A single tryptophan sits among the helices that form this binding site, with both greasy and charged side chains nearby. It belongs to a eukaryotic NIF system FeS cluster assembly NifU N-terminal domain-containing protein, and the binder is an antibody Fv. All structures here are predicted, and every binding outcome is computed from them rather than measured.

Target: MKLQIKVDENGKIIDAKFKTFGCGSAIASSSLASEWIKGKTTEYASKVRNDEIAKELCLPPVKLHCSMLAQDAIQAALKDYKKKQKKLNG

Starting antibody: VH: QVQLQQPGTELVNPGASLKMSCKTSGYTFEYHAVHWVKQTPGQGLEWIGAIVKLNGNTSYSQKFKGKATLTTDTSSSTAYMQLSSLTSEDSAVYYCARGPLSAFDYWGQGTSVTVSS VL: QIVLTQSPSSLAVSVGEKVTLSCKSSQSLVSPNSENNKLAWYQQKSGRSPKLLLHWADIRDSGVPDRFTGSGSGTDFTLTISSVKAEDLAVYYCQQSYNRRLTFGGGTKLEIK

Computed backbone of the complex, before any changes:
């Protein structure tokens, strides 16, 4: 599961696209996450956690890893964004 | 644009069952829970439960287990709540709602249910 | 079950006054996973559906005027209206989403006088 984000000059996420393979719970987790963070700052997005995704989807225990994959994808995209911003400024 | 549409009023007899609808548009219904909330003058807002179409999974408030049943239509963007064995205590306004992080940014306009005594 | 206690139950204030509404939770609403406070505030005008004002205790929803601010953490939360307007006549509810069984506070009725 991979997330690509586009961020404007004010730190606002203007586009978010997941590449997801797997079960319906993984697809749903990624779809929710992209809708939730679009239009938000990168700081706001950094606070989205798997327990909120799992709660929204009423995920059973055996599917909780799908919400964690979505959380991990958000964190990875934000880390990559911060790395690219340091290069542009540095 | 996100919309949740509910019928405005329902008048029902005691002991009957009532199935009410929440027709959604403007978002990916399949991946979002629909929440149901009861409002009375004496009890304020009470959360009833939630359902997600994708997997059919539900959560219920303990108070409403056995009273409310949540379903979705597999061919449409419609959620349903059925109330069983109606009494005057079930007279209320019933909302459907959705929102990220269980913070409801969109609400239906509510269905006013009156159970005649 | 997590109980939310709102105070006062009602109050009347003049236009331009500062108002502070309390919501107290029977347990901490801080998520150990995110450190977010799982509390939302709603405004409901007579005959209308509730309107989301704030989530995560202090994050304003889109279009909510900046005179509405949230504060608090753990068990004690406040909603502040810095300069009340006539249109703020409503009942205000807090709601927790700490677990899957959501609950609302009893509400605070704000009257304008």
């Amino acid at each position: 599961m991979k997330l690509q984000i586009k961020v404007d000059e004010n730190g606002k996420i203007i586009d978010a696209k997941f590449k997801t393979f797997g079960c319906g719970s993984a697809i749903a987790s990624s779809s929710l996450a992209s809708e939730w963070i679009k239009g938000k700052t990168t700081e706001y997005a950094s606070k989205v956690r798997n327990d909120e995704i799992a709660k929204e989807l009423c995920l059973p225990p055996v599917k909780l890893h799908c919400s964690m994959l979505a959380q991990d994808a958000i964190q990875a995209a934000l880390k990559d964004y911060k790395k690219k911003q340091k290069k542009l400024n540095g | 644009q996100v919309q949740l549409q509910q019928p405005g009023t329902e008048l029902v007899n005691p002991g009957a069952s009532l199935k009410m609808s929440c027709k959604t548009s403007g978002y990916t219904f399949e991946y979002h829970a629909v929440h149901w909330v009861k409002q009375t003058p004496g009890q304020g807002l009470e959360w009833i439960g939630a359902i997600v179409k994708l997997n059919g999974n539900t959560s219920y408030s303990q108070k409403f287990k056995g009273k409310a049943t949540l379903t979705t239509d597999t061919s449409s963007s419609t959620a349903y709540m059925q109330l069983s064995s109606l009494t005057s205590e079930d007279s209320a306004v019933y909302y459907c709602a959705r929102g990220p992080l269980s913070a409801f940014d969109y609400w239906g306009q509510g269905t006013s249910v009156t159970v005649s005594s | 079950q997590i109980v939310l206690t709102q105070s006062p139950s009602s109050l009347a204030v003049s236009v331009g006054e500062k108002v502070t509404l309390s919501c107290k939770s029977s347990q901490s609403l801080v998520s150990p996973n995110s450190e977010n406070n799982k509390l939302a505030w709603y405004q409901q005008k007579s005959g209308r559906s509730p309107k989301l004002l704030l989530h995560w205790a202090d994050i304003r929803d889109s279009g909510v005027p900046d005179r509405f601010t949230g504060s608090g953490s753990g068990t004690d939360f406040t909603l502040t209206i810095s300069s009340v307007k006539a249109e703020d006549l409503a009942v205000y509810y807090c709601q927790q989403s700490y677990n899957r069984r959501l609950t609302f506070g009893g509400g605070t009725k704000l009257e304008i006088k």

Heavy-chain residues carry the prefix H:, light-chain residues L:, and target residues none. Numbering is sequential along each chain. Each round compares one mutation with the current lead, initially the starting antibody.

## Round 1

Q: Does L:Ser97→Val reduce binding to the target?

A: No, predicted binding holds, and the lead is unchanged. This CDR-L3 residue hydrogen-bonds to Lys55 through its backbone, which valine does equally well. H:Leu101 picks up contacts with Leu32 and Ile53, to no clear benefit.

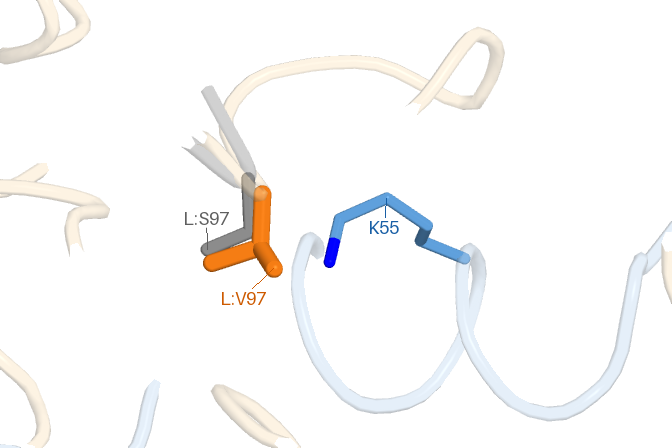
L:Ser97→Val beside Lys55, with the old side chain gray, the new one orange and target residues blue. Dashes in these pictures mark polar contacts in a single prediction; the text goes by what most predictions agree on, which may be fewer bonds.

## Round 2

Q: Which way does L:Lys38→Leu shift affinity?

A: Neither way; predicted affinity is about the same, so lysine stays. In CDR-L1 it forms salt bridges with Asp51 and Glu52 but lies near the positive Lys55. Leucine gives up both attraction and repulsion while still touching Glu52, and the L:Tyr98 backbone gains a bond to Lys55. These changes may cancel out.

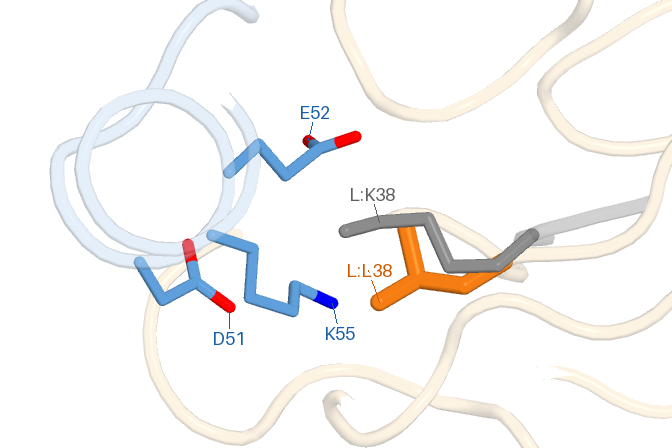
L:Lys38→Leu with Asp51, Glu52 and Lys55.

## Round 3

Q: L:Asn33→Tyr would impair recognition of the target. True?

A: Not true; modelled recognition stays steady, and the lead stands. The CDR-L1 asparagine hydrogen-bonds to Arg49, Asn50 and Asp51. Tyrosine loses those bonds but rests against Arg49 and Asp51, so its broad ring may compensate.

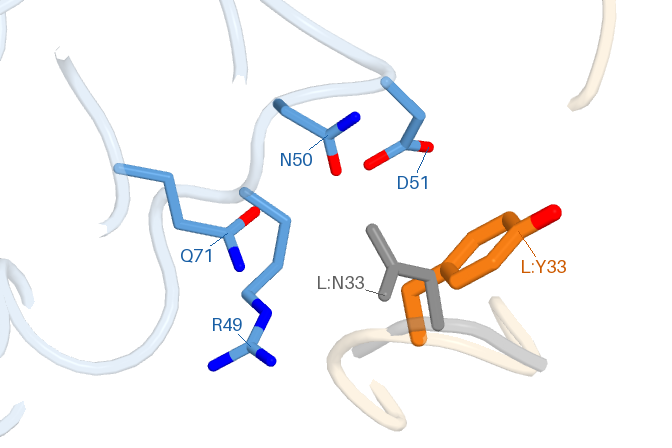
L:Asn33→Tyr with Arg49, Asn50, Asp51 and Gln71.

## Round 4

Q: Does L:His55→Phe weaken binding?

A: Yes, predicted binding falls, and the mutation is dropped. This framework histidine both leans on Tyr44 and hydrogen-bonds to it. Phenylalanine keeps a ring but cannot make that bond, a plausible cause, though the variant's placement is too uncertain to tell.

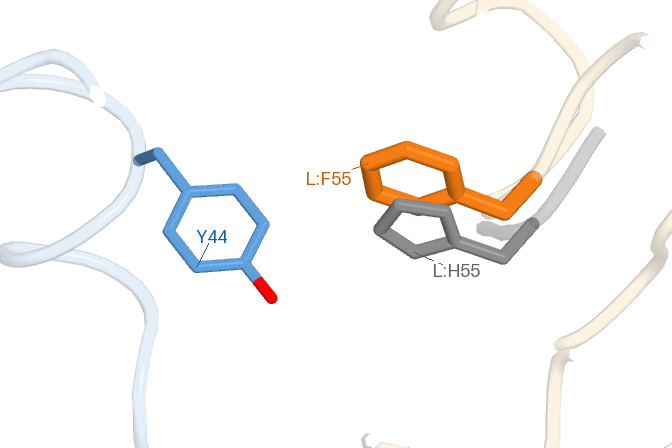
L:His55→Phe next to Tyr44.

## Round 5

Q: In which direction does H:Asn55→Gln move affinity?

A: Neither; computed affinity is essentially unchanged, and asparagine is retained. It reaches from CDR-H2 to hydrogen-bond with the backbone of Leu57. The longer glutamine finds no lasting partner, which suggests that this bond is dispensable.

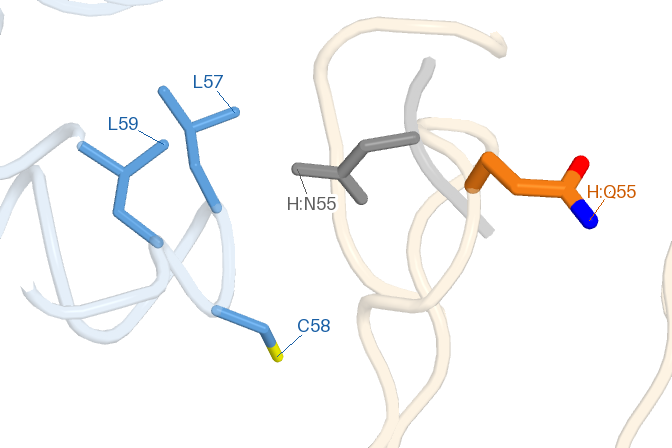
H:Asn55→Gln near Leu57, Cys58 and Leu59.

## Round 6

Q: H:Leu54→Thr would impair recognition. True?

A: True, recognition is predicted to suffer, so leucine stays. This CDR-H2 side chain lies against Gly24 and Ala28, small residues that leave room for a hydrophobic partner. Threonine is shorter and more polar and probably covers them poorly, but the model cannot place this variant reliably.

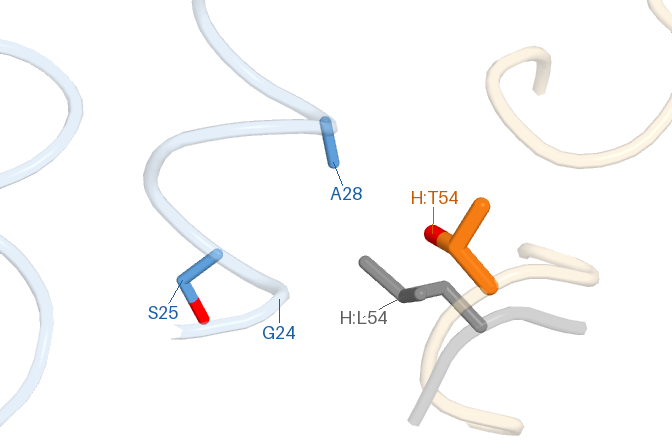
H:Leu54→Thr with Gly24, Ser25 and Ala28.

## Round 7

Q: Does H:Tyr31→Gly reduce binding?

A: Yes, it reduces predicted binding and is discarded. The CDR-H1 tyrosine covers Ala28 and Ser31 on a target helix. Glycine removes the ring and may loosen the loop. Either explanation is tentative, since no trustworthy arrangement of the complex emerges.

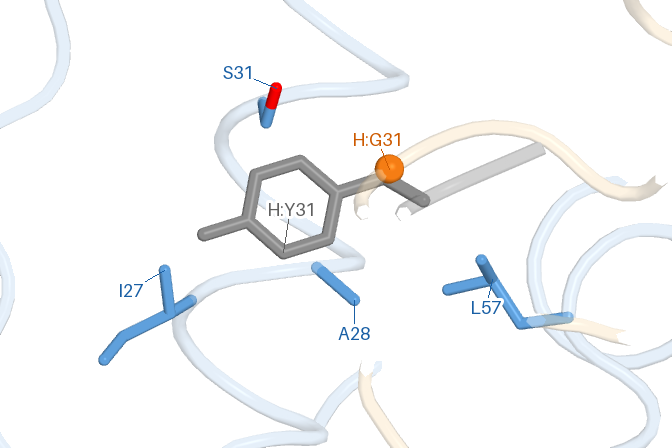
H:Tyr31→Gly with Ile27, Ala28, Ser31 and Leu57.

## Round 8

Q: Which way does L:Ile59→Tyr shift affinity?

A: Upward; predicted affinity rises, and this variant becomes the current lead. Isoleucine in CDR-L2 only grazes Tyr44, whereas tyrosine settles against both Tyr44 and Lys40. The larger ring seems to fill unused space. L:Lys38 also no longer sits close to the like-charged Lys55.

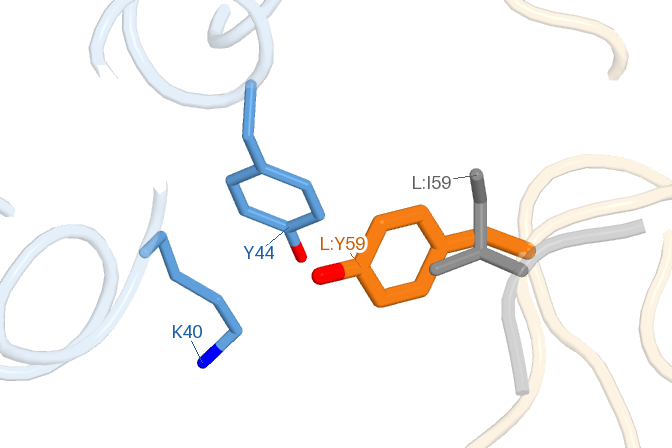
L:Ile59→Tyr with Lys40 and Tyr44.

## Round 9

Q: H:Tyr31→Lys would impair recognition. True?

A: True, modelled recognition is impaired, and tyrosine remains. Lysine leaves Ala28 and Ser31 to form a salt bridge with Glu35. Taken with the glycine result, this suggests that a ring against the helix is worth more here than an ion pair.

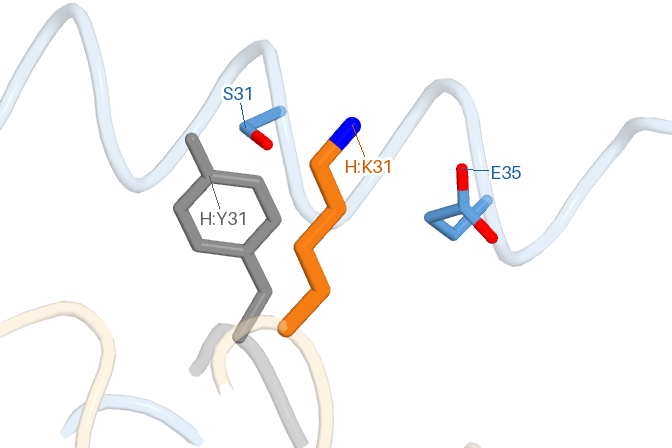
H:Tyr31→Lys with Ser31 and Glu35, the old binder laid onto the new pose.

## Round 10

Q: Does L:His55→Asp reduce binding?

A: Yes, predicted binding drops sharply, and the lead is kept. Aspartate loses hold of Tyr44. Although a few contacts form elsewhere, H:Tyr31 parts from Ala28, and H:His32 from Leu32 and Glu35. With phenylalanine also unfavorable, the position appears to need both a ring and a hydrogen-bonding group.

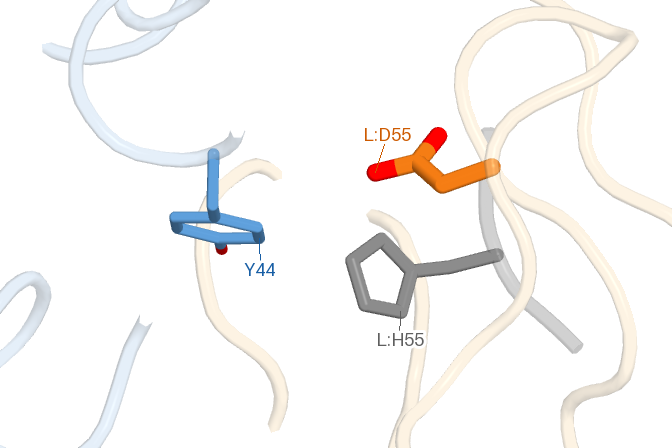
L:His55→Asp next to Tyr44.

## Round 11

Q: In which direction does H:Leu101→Pro move affinity?

A: Upward; affinity is expected to rise, and proline joins the current lead. Like leucine, it touches Trp36 and Glu52, so the differences lie around it. H:Ser102 gains hydrogen bonds to Glu52 and Lys55, and L:Arg100 gains one to the Ala54 backbone, while H:Pro100 eases away from Trp36. Proline may hold CDR-H3 in a better-fitting shape.

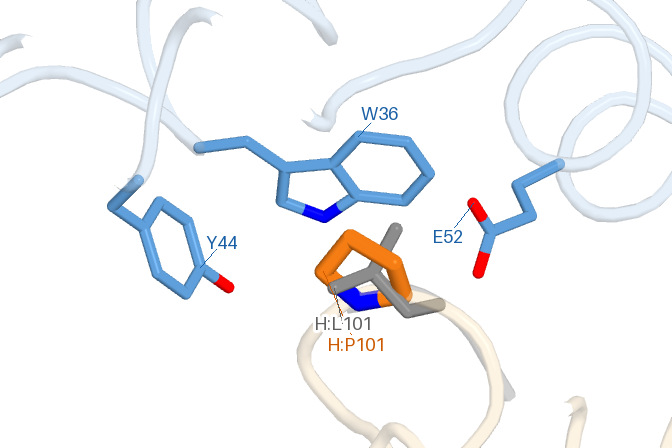
H:Leu101→Pro with Trp36, Tyr44 and Glu52.

## Round 12

Q: H:Pro100→Val would impair recognition. True?

A: Not true; computed recognition stays steady, and the lead stands. Either residue merely brushes Trp36 and Tyr44 from CDR-H3. H:Ser102 trades its side-chain bonds for a backbone bond to Glu52, so its exact bonding pattern seems to matter little.

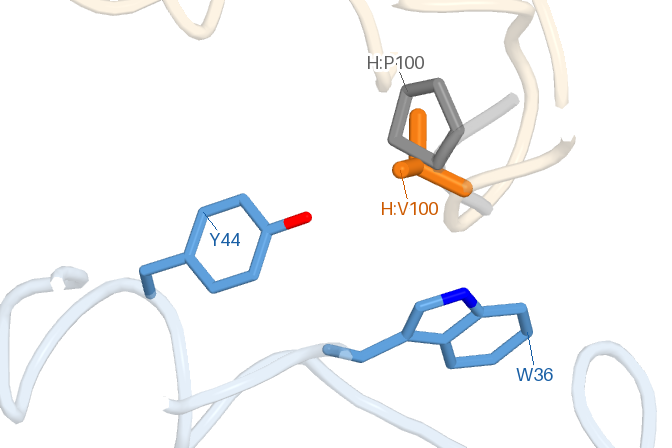
H:Pro100→Val near Trp36 and Tyr44.

## Round 13

Q: Does L:Ser31→Ala weaken binding?

A: No, predicted binding holds, and serine is left in place. Alanine removes a hydrogen bond from CDR-L1 to Asp51 and keeps only a faint contact. The bond may add little because water can satisfy the same groups.

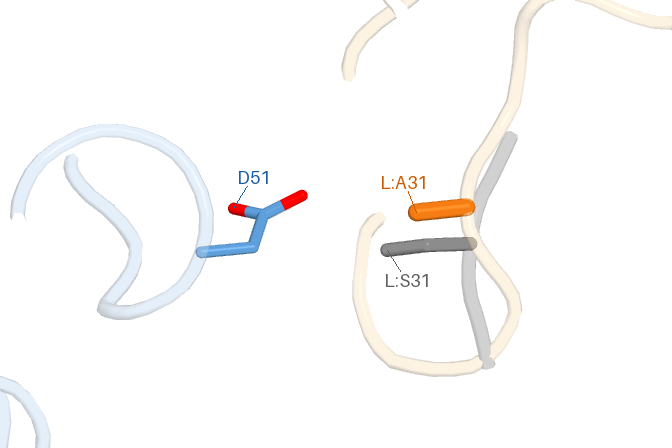
L:Ser31→Ala beside Asp51.

## Round 14

Q: Which way does H:Ala33→Ser shift affinity?

A: Steeply downward in the prediction, so alanine stays. This CDR-H1 residue nestles against Glu56 and bonds to it through the backbone. Serine keeps that bond and adds another, yet H:Ser102 loses its bonds to Glu52 and Lys55. The contacts do not fully explain so large a drop; a polar group may be costly in this close fit.

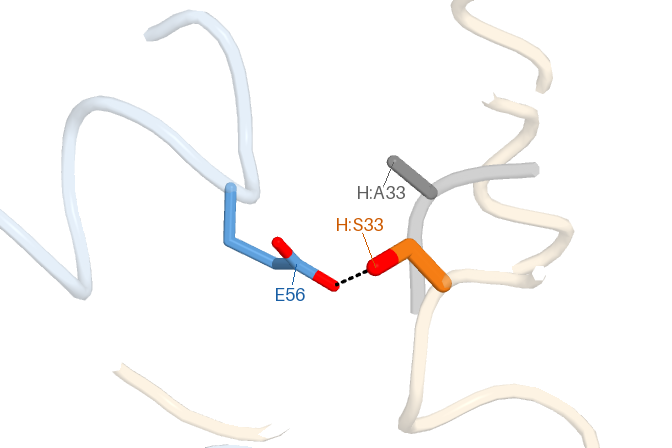
H:Ala33→Ser beside Glu56.

## Round 15

Q: H:Ala33→Asp would impair recognition. True?

A: True, predicted recognition is severely impaired, and the mutation is set aside. The variant's position on the target is uncertain, but aspartate would bring extra bulk and a like charge to Glu56. Both substitutions suggest that this spot suits a small, nonpolar side chain.

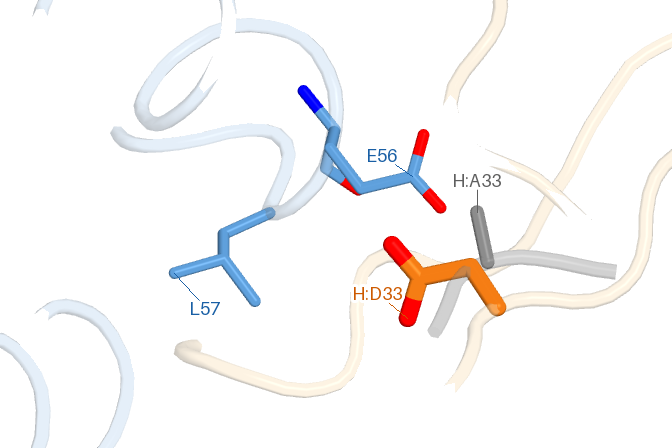
H:Ala33→Asp with Glu56 and Leu57, the variant laid onto the earlier design's pose.

## Round 16

Q: Does L:Leu102→Arg reduce binding?

A: No, it increases predicted binding and enters the current lead. The CDR-L3 leucine makes no consistent contact with the target. Arginine stretches along Lys55 and forms a salt bridge with Glu56. Its reach and charge apparently outweigh the bonds lost from H:Ser102 to Lys55 and from L:Arg100 to Ala54.

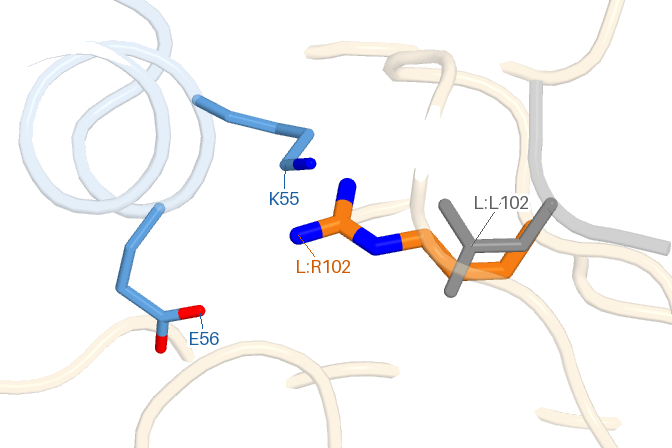
L:Leu102→Arg with Lys55 and Glu56.

## Round 17

Q: In which direction does H:His32→Tyr move affinity?

A: Downward; predicted affinity drops, and histidine is kept. It rests on Leu32, whereas tyrosine touches Trp36 and bonds to the Glu35 backbone. Meanwhile H:Ala33 loses its grip on Glu56, and H:Gly99 its backbone bond to Trp36. The larger ring probably nudges CDR-H1 out of position.

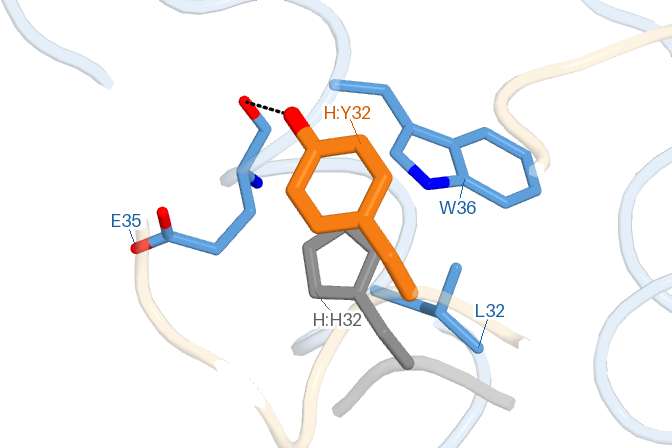
H:His32→Tyr with Leu32, Glu35 and Trp36.

## Round 18

Q: H:Asn57→Arg would impair recognition. True?

A: Not true; modelled recognition stays steady, and the lead is unchanged. The CDR-H2 asparagine touches Cys58 and hydrogen-bonds to its backbone. Arginine gives up the bond but extends its contact to Pro60, apparently an even trade along this target loop.

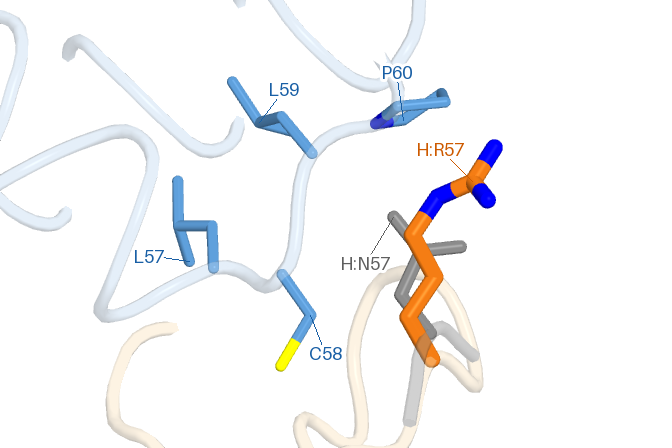
H:Asn57→Arg with Leu57, Cys58, Leu59 and Pro60.

## The overall best design

The best design carries L:Ile59→Tyr, H:Leu101→Pro and L:Leu102→Arg. It is predicted to bind far better than the starting antibody, and its interface is modelled with confidence.

Final antibody: VH: QVQLQQPGTELVNPGASLKMSCKTSGYTFEYHAVHWVKQTPGQGLEWIGAIVKLNGNTSYSQKFKGKATLTTDTSSSTAYMQLSSLTSEDSAVYYCARGPPSAFDYWGQGTSVTVSS VL: QIVLTQSPSSLAVSVGEKVTLSCKSSQSLVSPNSENNKLAWYQQKSGRSPKLLLHWADYRDSGVPDRFTGSGSGTDFTLTISSVKAEDLAVYYCQQSYNRRRTFGGGTKLEIK

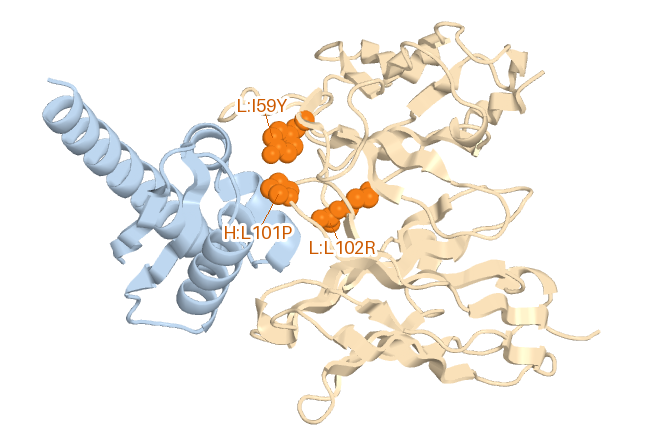
The whole final complex, with the target pale blue, the binder pale orange and side chains that differ from the start as orange spheres.

## What this target wants

Around Tyr44, the predictions favor rings: L:His55 with its hydrogen bond and the larger L:Tyr59, alongside the untested L:Trp56. Against Trp36 and Glu52, they prefer the rigid H:Pro101 to leucine. At Glu56, they favor a small, nonpolar H:Ala33 close in and a long, positive L:Arg102 reaching over to pair with the acid. The helix bearing Ala28 and Ser31 is best met by the ring of H:Tyr31 and the hydrophobic H:Leu54, with the compact H:His32 against Leu32.

The tested polar contacts to Asp51 and to the backbone of Leu57 and Cys58 can each be given up with little predicted effect. The changes to avoid are polar or acidic side chains at H:33, replacements at L:55 that lose the bond to Tyr44, a bulkier ring at H:32, and loss of nonpolar surface at H:31 or H:54. A new hydrogen bond or salt bridge is no guarantee of better predicted binding when it displaces a close fit.